User: A lysine at the tip of a loop, the residue that carries the lipoyl group in H proteins, marks this site on the glycine cleavage system H protein of Chlorobium chlorochromatii. What does a nanobody need to bind here?

The target is: MTIPEDLRYTKDHEWMKLLDDGTALVGITDFAQSELGDIVFVELKADGTTLKTHESFGTVEAVKTVADLFAPVAGEIVASNPELASAEVVNQDPYNAWLIKMKVANPAEVEALLDAAAYRQLIGE

The starting nanobody is: QVQLVESGGALVQPGGSLRLSCAASGFIFIIKIMRWYRQAPGKEREWVAGISTESGRTSYEDSVEGRFTISRDDARNTVYLQMNSLKPEDTAVYYCAAIRALGFLDPDYYWGQGTQVTVSS

The two are predicted to dock like this:
Amino acid sequence: MTIPEDLRYTKDHEWMKLLDDGTALVGITDFAQSELGDIVFVELKADGTTLKTHESFGTVEAVKTVADLFAPVAGEIVASNPELASAEVVNQDPYNAWLIKMKVANPAEVEALLDAAAYRQLIGE
Amino acid sequence: QVQLVESGGALVQPGGSLRLSCAASGFIFIIKIMRWYRQAPGKEREWVAGISTESGRTSYEDSVEGRFTISRDDARNTVYLQMNSLKPEDTAVYYCAAIRALGFLDPDYYWGQGTQVTVSS
Repeated sequence: MTIPEDLRYTKDHEWMKLLDDGTALVGITDFAQSELGDIVFVELKADGTTLKTHESFGTVEAVKTVADLFAPVAGEIVASNPELASAEVVNQDPYNAWLIKMKVANPAEVEALLDAAAYRQLIGE
Repeated sequence: QVQLVESGGALVQPGGSLRLSCAASGFIFIIKIMRWYRQAPGKEREWVAGISTESGRTSYEDSVEGRFTISRDDARNTVYLQMNSLKPEDTAVYYCAAIRALGFLDPDYYWGQGTQVTVSS
């Protein structure tokens, strides 16, 4: 199970990558995609939506199940990933198949998220 | 909490059509996705089609895509499965399911009791 050392993680199996311009990418982990199985669709809230911490920004529909997607930190959605038209990219390459890009309200909140070691411990590895 | 009642199952000839209905009641506003599943004798229950309650987006299992259409009537809180070009392999008990996503790995499923579809000459 791959857990990149340079990302931040949530208890809900989202990852976040803070970018140089103050925006961040959000996706789901390799553990999450493996537990969901074949993903058929990712439904996301619109660009411009303001999110509170842990507010739902969308839903992942897989063949076996459905899961909510939660904002790791407060901010605003500024883009969604056009490659999600092929939802299987999330299964194939979860750490490159980002779901949303968001403008982060407070970068210090990102620092408080789980690092790779803490996330590895959360999923029992 | 959420109750589902399926109807419309019948015996039909190959190539025929059938429309299933799933009437929902209770706290239905908490439901994110409505789905149809089917279970043939001796087989596991399998997903057939789904519809998002928020956007109306639909999705289908490969073997039914182009033949089956899921739709909804919000005024009646009812979801339909229009089944065209029916084949003997479509024979199964069809179940409606309502899914409340509560977070990762722990969705709530609400099931109907099923309706029998038999495709036979």

Model: Comparing each variant with the template, meaning the best design so far, suggests some answers. Every structure and every statement about binding here comes from computation rather than experiment. Numbering runs sequentially along each chain and follows no antibody scheme.

User: What does Glu54Gly do in the binder's CDR2?

Model: It is predicted to weaken binding. Glycine removes an acidic side chain and frees the backbone, but neither the start nor this variant docks reliably, so no contact explains the result.

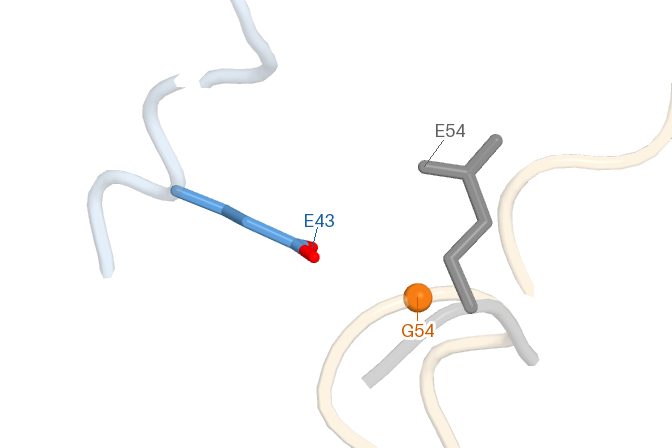
Glu54Gly is shown with target Glu43, with the old side chain in gray, the new residue in orange and the target in blue. Throughout, dashed lines are the polar contacts of just the one model drawn; the description keeps to bonds found in a majority of the models.

User: What about Ser59Ala in CDR2 together with Tyr109Arg in CDR3?

Model: Predicted binding is reduced. One replacement removes a small hydroxyl, and the other trades an aromatic ring for a positive charge. They come together and the docking is uncertain, so neither can take the blame alone.

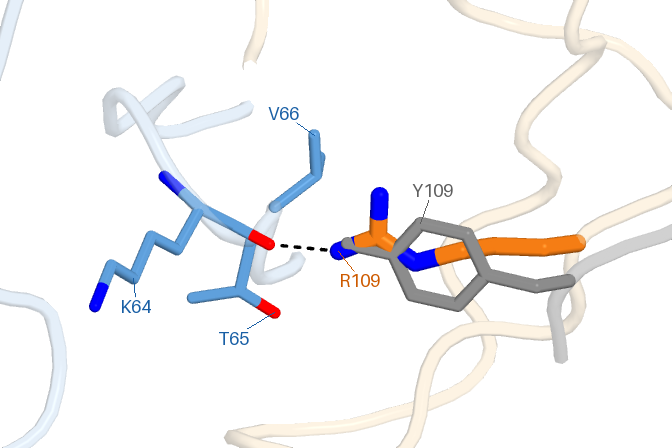
Tyr109Arg is shown with target Lys64, Thr65 and Val66.

User: And Ile33Arg in CDR1?

Model: This is predicted to impair binding. A long, charged side chain may be a poor substitute for a compact hydrophobic one, though there is no dependable complex to support that inference.

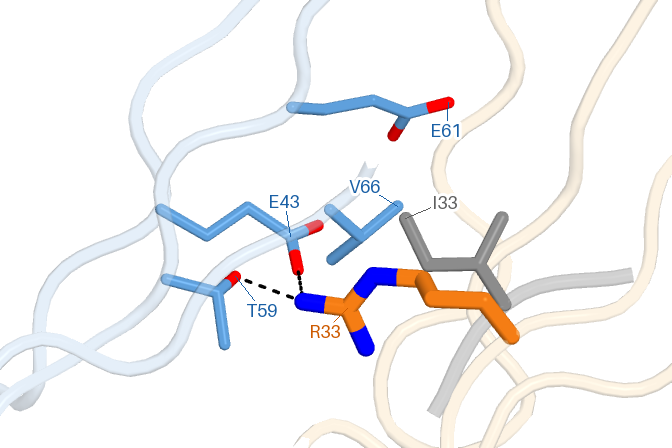
Ile33Arg appears with target Glu43, Thr59, Glu61 and Val66.

User: How does Ser52Asn in CDR2 fare?

Model: Predicted binding is reduced. The position stays polar as a hydroxyl gives way to a larger amide, but the binder's placement is too doubtful to reveal why this matters.

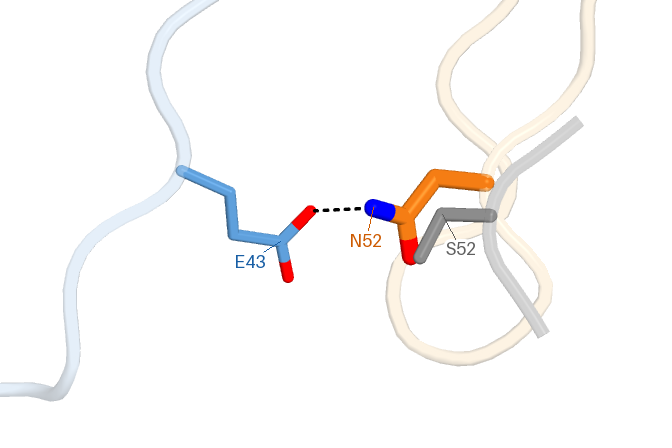
Ser52Asn is drawn with target Glu43.

User: What happens with Tyr109Ser?

Model: It is predicted to weaken binding. Both variants lacking this CDR3 tyrosine fall behind, so its ring may be useful, perhaps in supporting the loop. No trustworthy contacts confirm that.

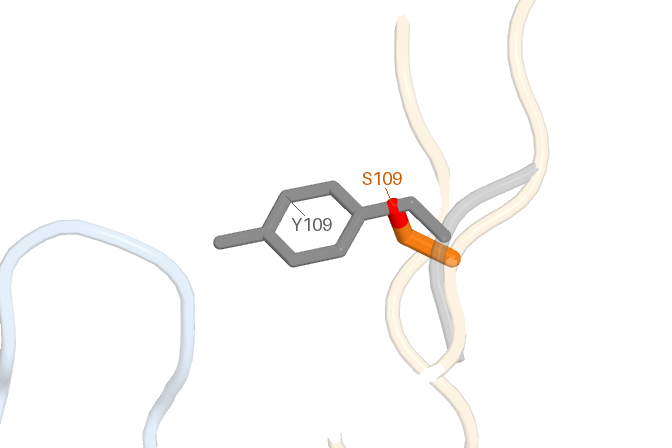
Tyr109Ser is shown with the old binder laid onto the new pose and no target residue near enough to draw.

User: And Phe104Arg, also in CDR3?

Model: The replacement is predicted to impair binding. Arginine is harder to bury than a phenyl ring, which is a possible cause, but the complex remains unsettled.

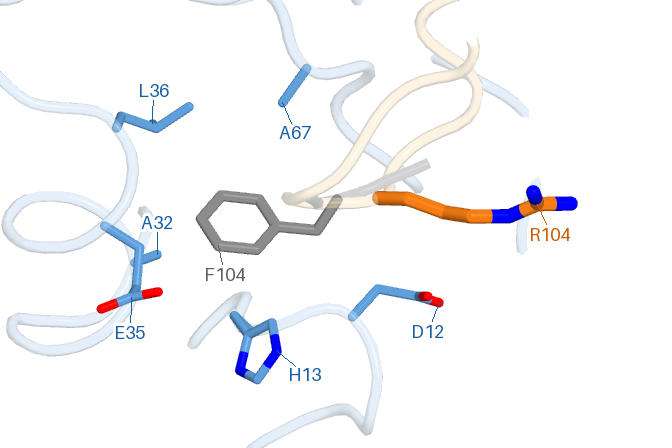
Phe104Arg appears with target Asp12, His13, Ala32, Glu35, Leu36 and Ala67.

User: What does Arg35Lys do in CDR1?

Model: Predicted binding is reduced. Lysine keeps the charge, so arginine's reach or its ability to form several hydrogen bonds may matter. Neither model is firm enough to identify partners.

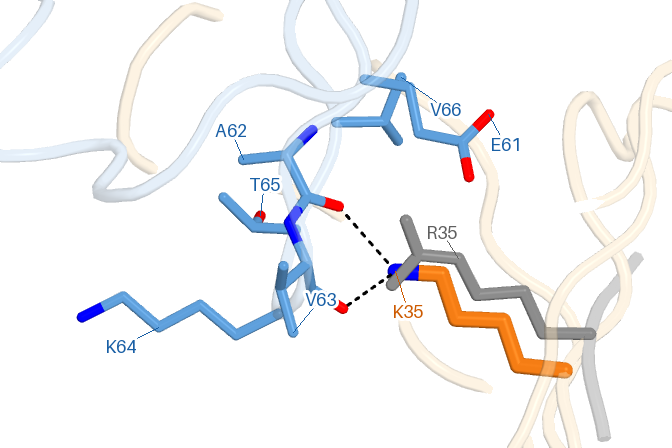
Arg35Lys is shown with the target stretch from Glu61 to Val66.

User: How about Gly50Ile in CDR2 with Ala101Asp in CDR3?

Model: Together they are predicted to weaken binding, so the starting design is still the template. One adds bulk and the other a negative charge, and the uncertain docking cannot separate their effects.

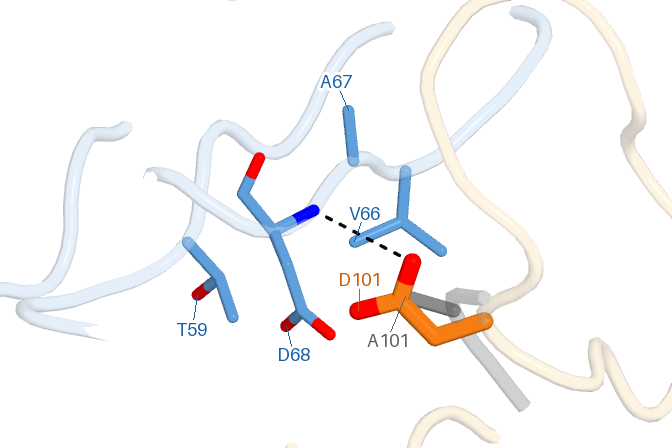
Ala101Asp is drawn with target Thr59, Val66, Ala67 and Asp68.

User: What comes of Arg57His in CDR2?

Model: It is predicted to improve binding, and it enters the template. The binder, previously without a reliable placement, now docks in a defined way, with His57 resting against Phe41 on a target strand. A compact, mostly neutral side chain may suit that aromatic surface better than a long, positive one.

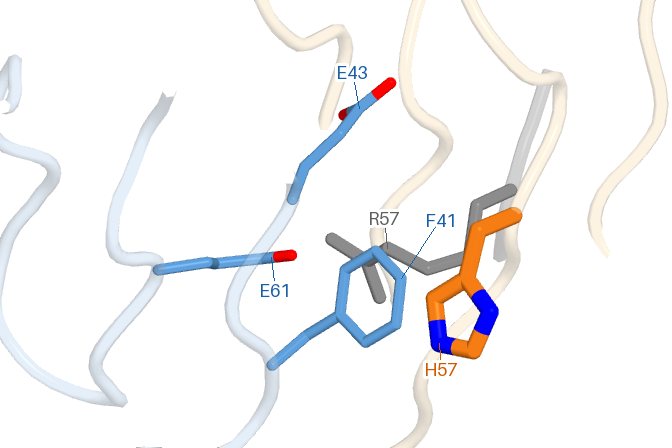
Arg57His appears with target Phe41, Glu43 and Glu61.

User: On that template, what do Arg35Lys and Glu54Arg do together?

Model: Predicted binding is sharply reduced, and the defined docking is lost. In the template, binder Arg35 lies against target Glu61, forms a salt bridge with it, and hydrogen-bonds to the backbone of target Ala62 and Val63. Lysine's single amino group probably cannot maintain that whole network.

Binder Glu54 sits near the like charge of target Glu43, so removing the acid might seem helpful, yet neither variant that does so comes out ahead. Arg35Lys is unfavorable alone in the starting design, but its share of this larger loss is unknown.

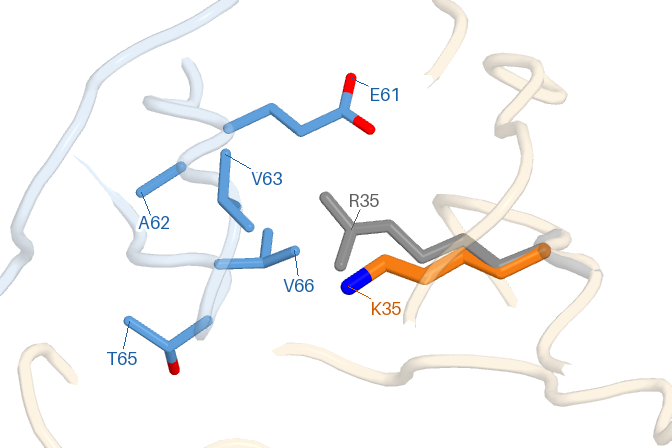
Arg35Lys is shown with target Glu61, Ala62, Val63, Thr65 and Val66, with the variant laid onto the earlier design's pose.

User: What about Ser52Phe and Ser59Thr, both in CDR2?

Model: The pair is predicted to strengthen binding greatly, and both are carried forward. Binder Ser52 hydrogen-bonds to target Glu43, whereas Phe52 gives up that bond and spreads across target Phe41, Glu43, Thr59 and Glu61. Even charged residues offer carbon stems on which a ring can rest.

The binder's own Thr59 keeps serine's hydrogen bond to target Glu61 and adds packing against target Val40, Phe41 and Glu61. Elsewhere, binder Ala101 comes into contact with target Asp68. Fuller coverage of the strands probably explains the gain, though neither replacement is isolated.

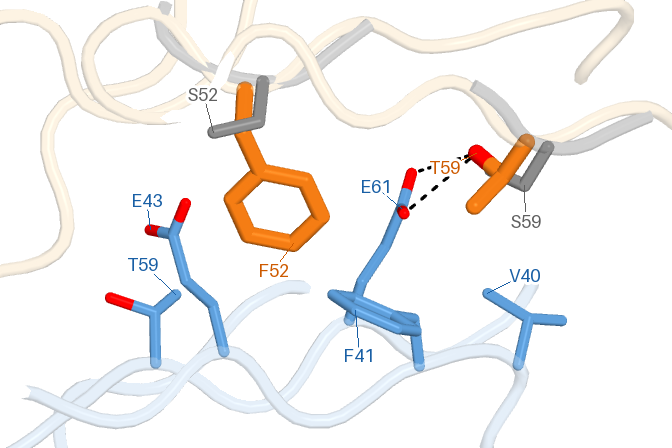
Ser52Phe and Ser59Thr are drawn with target Val40, Phe41, Glu43, Thr59 and Glu61.

User: And Ser55His in the same loop?

Model: It is predicted to impair binding severely. Binder Ser55 hydrogen-bonds to target Glu43 through both its backbone and its hydroxyl. Histidine still touches that glutamate but makes neither bond, which suggests that a small donor fits the carboxylate in a way the ring cannot.

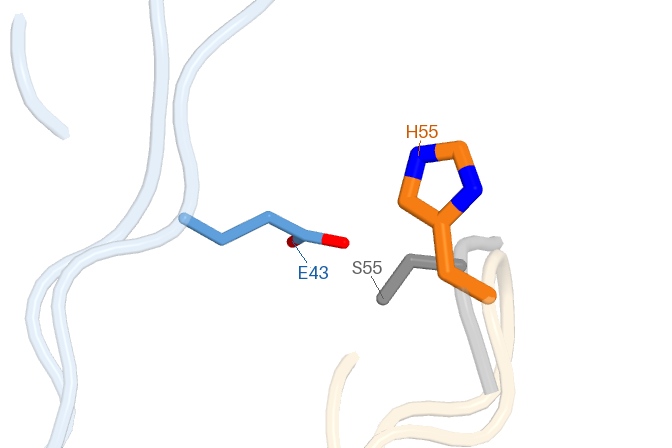
Ser55His is shown with target Glu43.

User: What does His57Glu change?

Model: Predicted binding is essentially unchanged, and the template keeps histidine. Glutamate leans on target Phe41 as histidine does, so a ring seems unnecessary here. The earlier gain may owe more to losing arginine than to acquiring histidine.

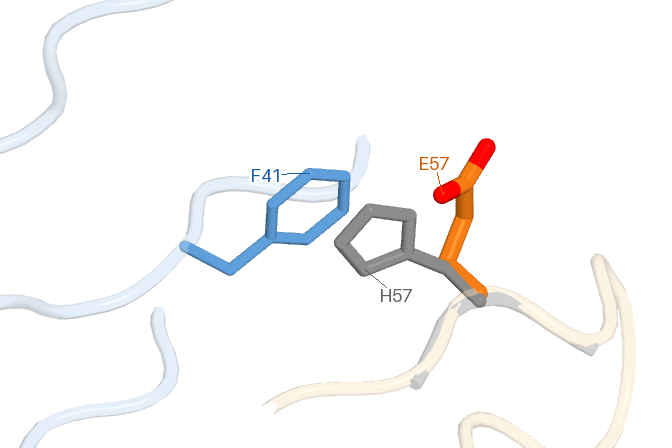
His57Glu appears with target Phe41.

User: How does Lys32Gln in CDR1 compare?

Model: Predicted binding is improved, and Gln32 joins the template. The lysine only grazes target Ser56, Thr59 and Asp68, and the glutamine just brushes target Thr59. A neutral amide may be easier to accommodate at this edge, but such faint contacts do not explain the gain.

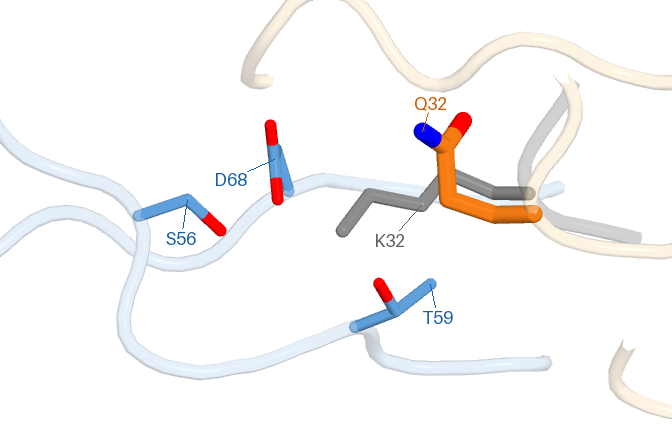
Lys32Gln is drawn with target Ser56, Thr59 and Asp68.

User: What about Thr59His in the binder's CDR2?

Model: This is predicted to weaken binding greatly. Threonine sits against target Val40 and Glu61 and hydrogen-bonds to the latter. Histidine stays against Val40 and gains a hydrogen bond to its backbone, but loses both interactions with Glu61. The new bond apparently does not make up for them.

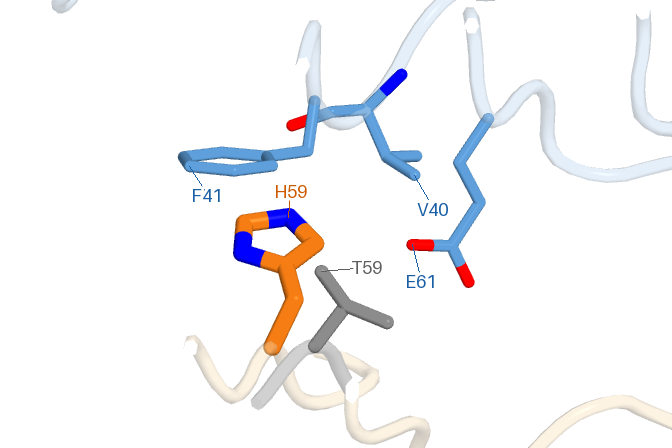
Thr59His is shown with target Val40, Phe41 and Glu61.

User: Which design ranks highest overall?

Model: It is the template carrying Lys32Gln, Ser52Phe, Arg57His and Ser59Thr. Its predicted binding is greatly improved over the start, and its interface is modelled with confidence.

Its sequence is: QVQLVESGGALVQPGGSLRLSCAASGFIFIIQIMRWYRQAPGKEREWVAGIFTESGHTTYEDSVEGRFTISRDDARNTVYLQMNSLKPEDTAVYYCAAIRALGFLDPDYYWGQGTQVTVSS

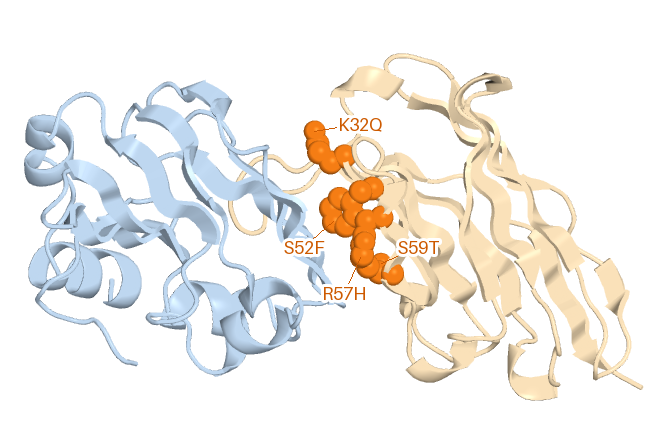
The whole final complex shows the target in pale blue and the binder in pale orange, with side chains that differ from the start as orange spheres.

User: So what does this target want from a binder?

Model: The predictions favor precise polar contacts to two strand glutamates, surrounded by hydrophobic packing. Target Glu61 takes a salt bridge from binder Arg35 and a hydrogen bond from binder Thr59, while target Glu43 pairs with the small Ser55. An aromatic ring at binder position 52, introduced together with that threonine, covers both glutamates and target Phe41. Histidine or glutamate serves at position 57, and glutamine is preferred to lysine at 32.

Around this core, the modelled interface is largely nonpolar. Binder Ile33 and Ile99 meet target Val66, and framework Trp47 covers target Val40 and Val63. In CDR3, Phe104 and Leu105 lie on the target helix at Glu35 and Leu36, Ala101 fits against target Ala67 and Asp68, and Gly103 bonds backbone to backbone with that aspartate.

The predictions most clearly disfavor histidine at binder positions 55 and 59, where it breaks the bonds to the glutamates, and lysine in place of Arg35. With less structural support, they also argue against Glu54Gly, Ser52Asn and losing Tyr109. Although the site is acidic, they do not favor simply adding positive charge, since arginine ranks below the alternative at positions 33, 57 and 104.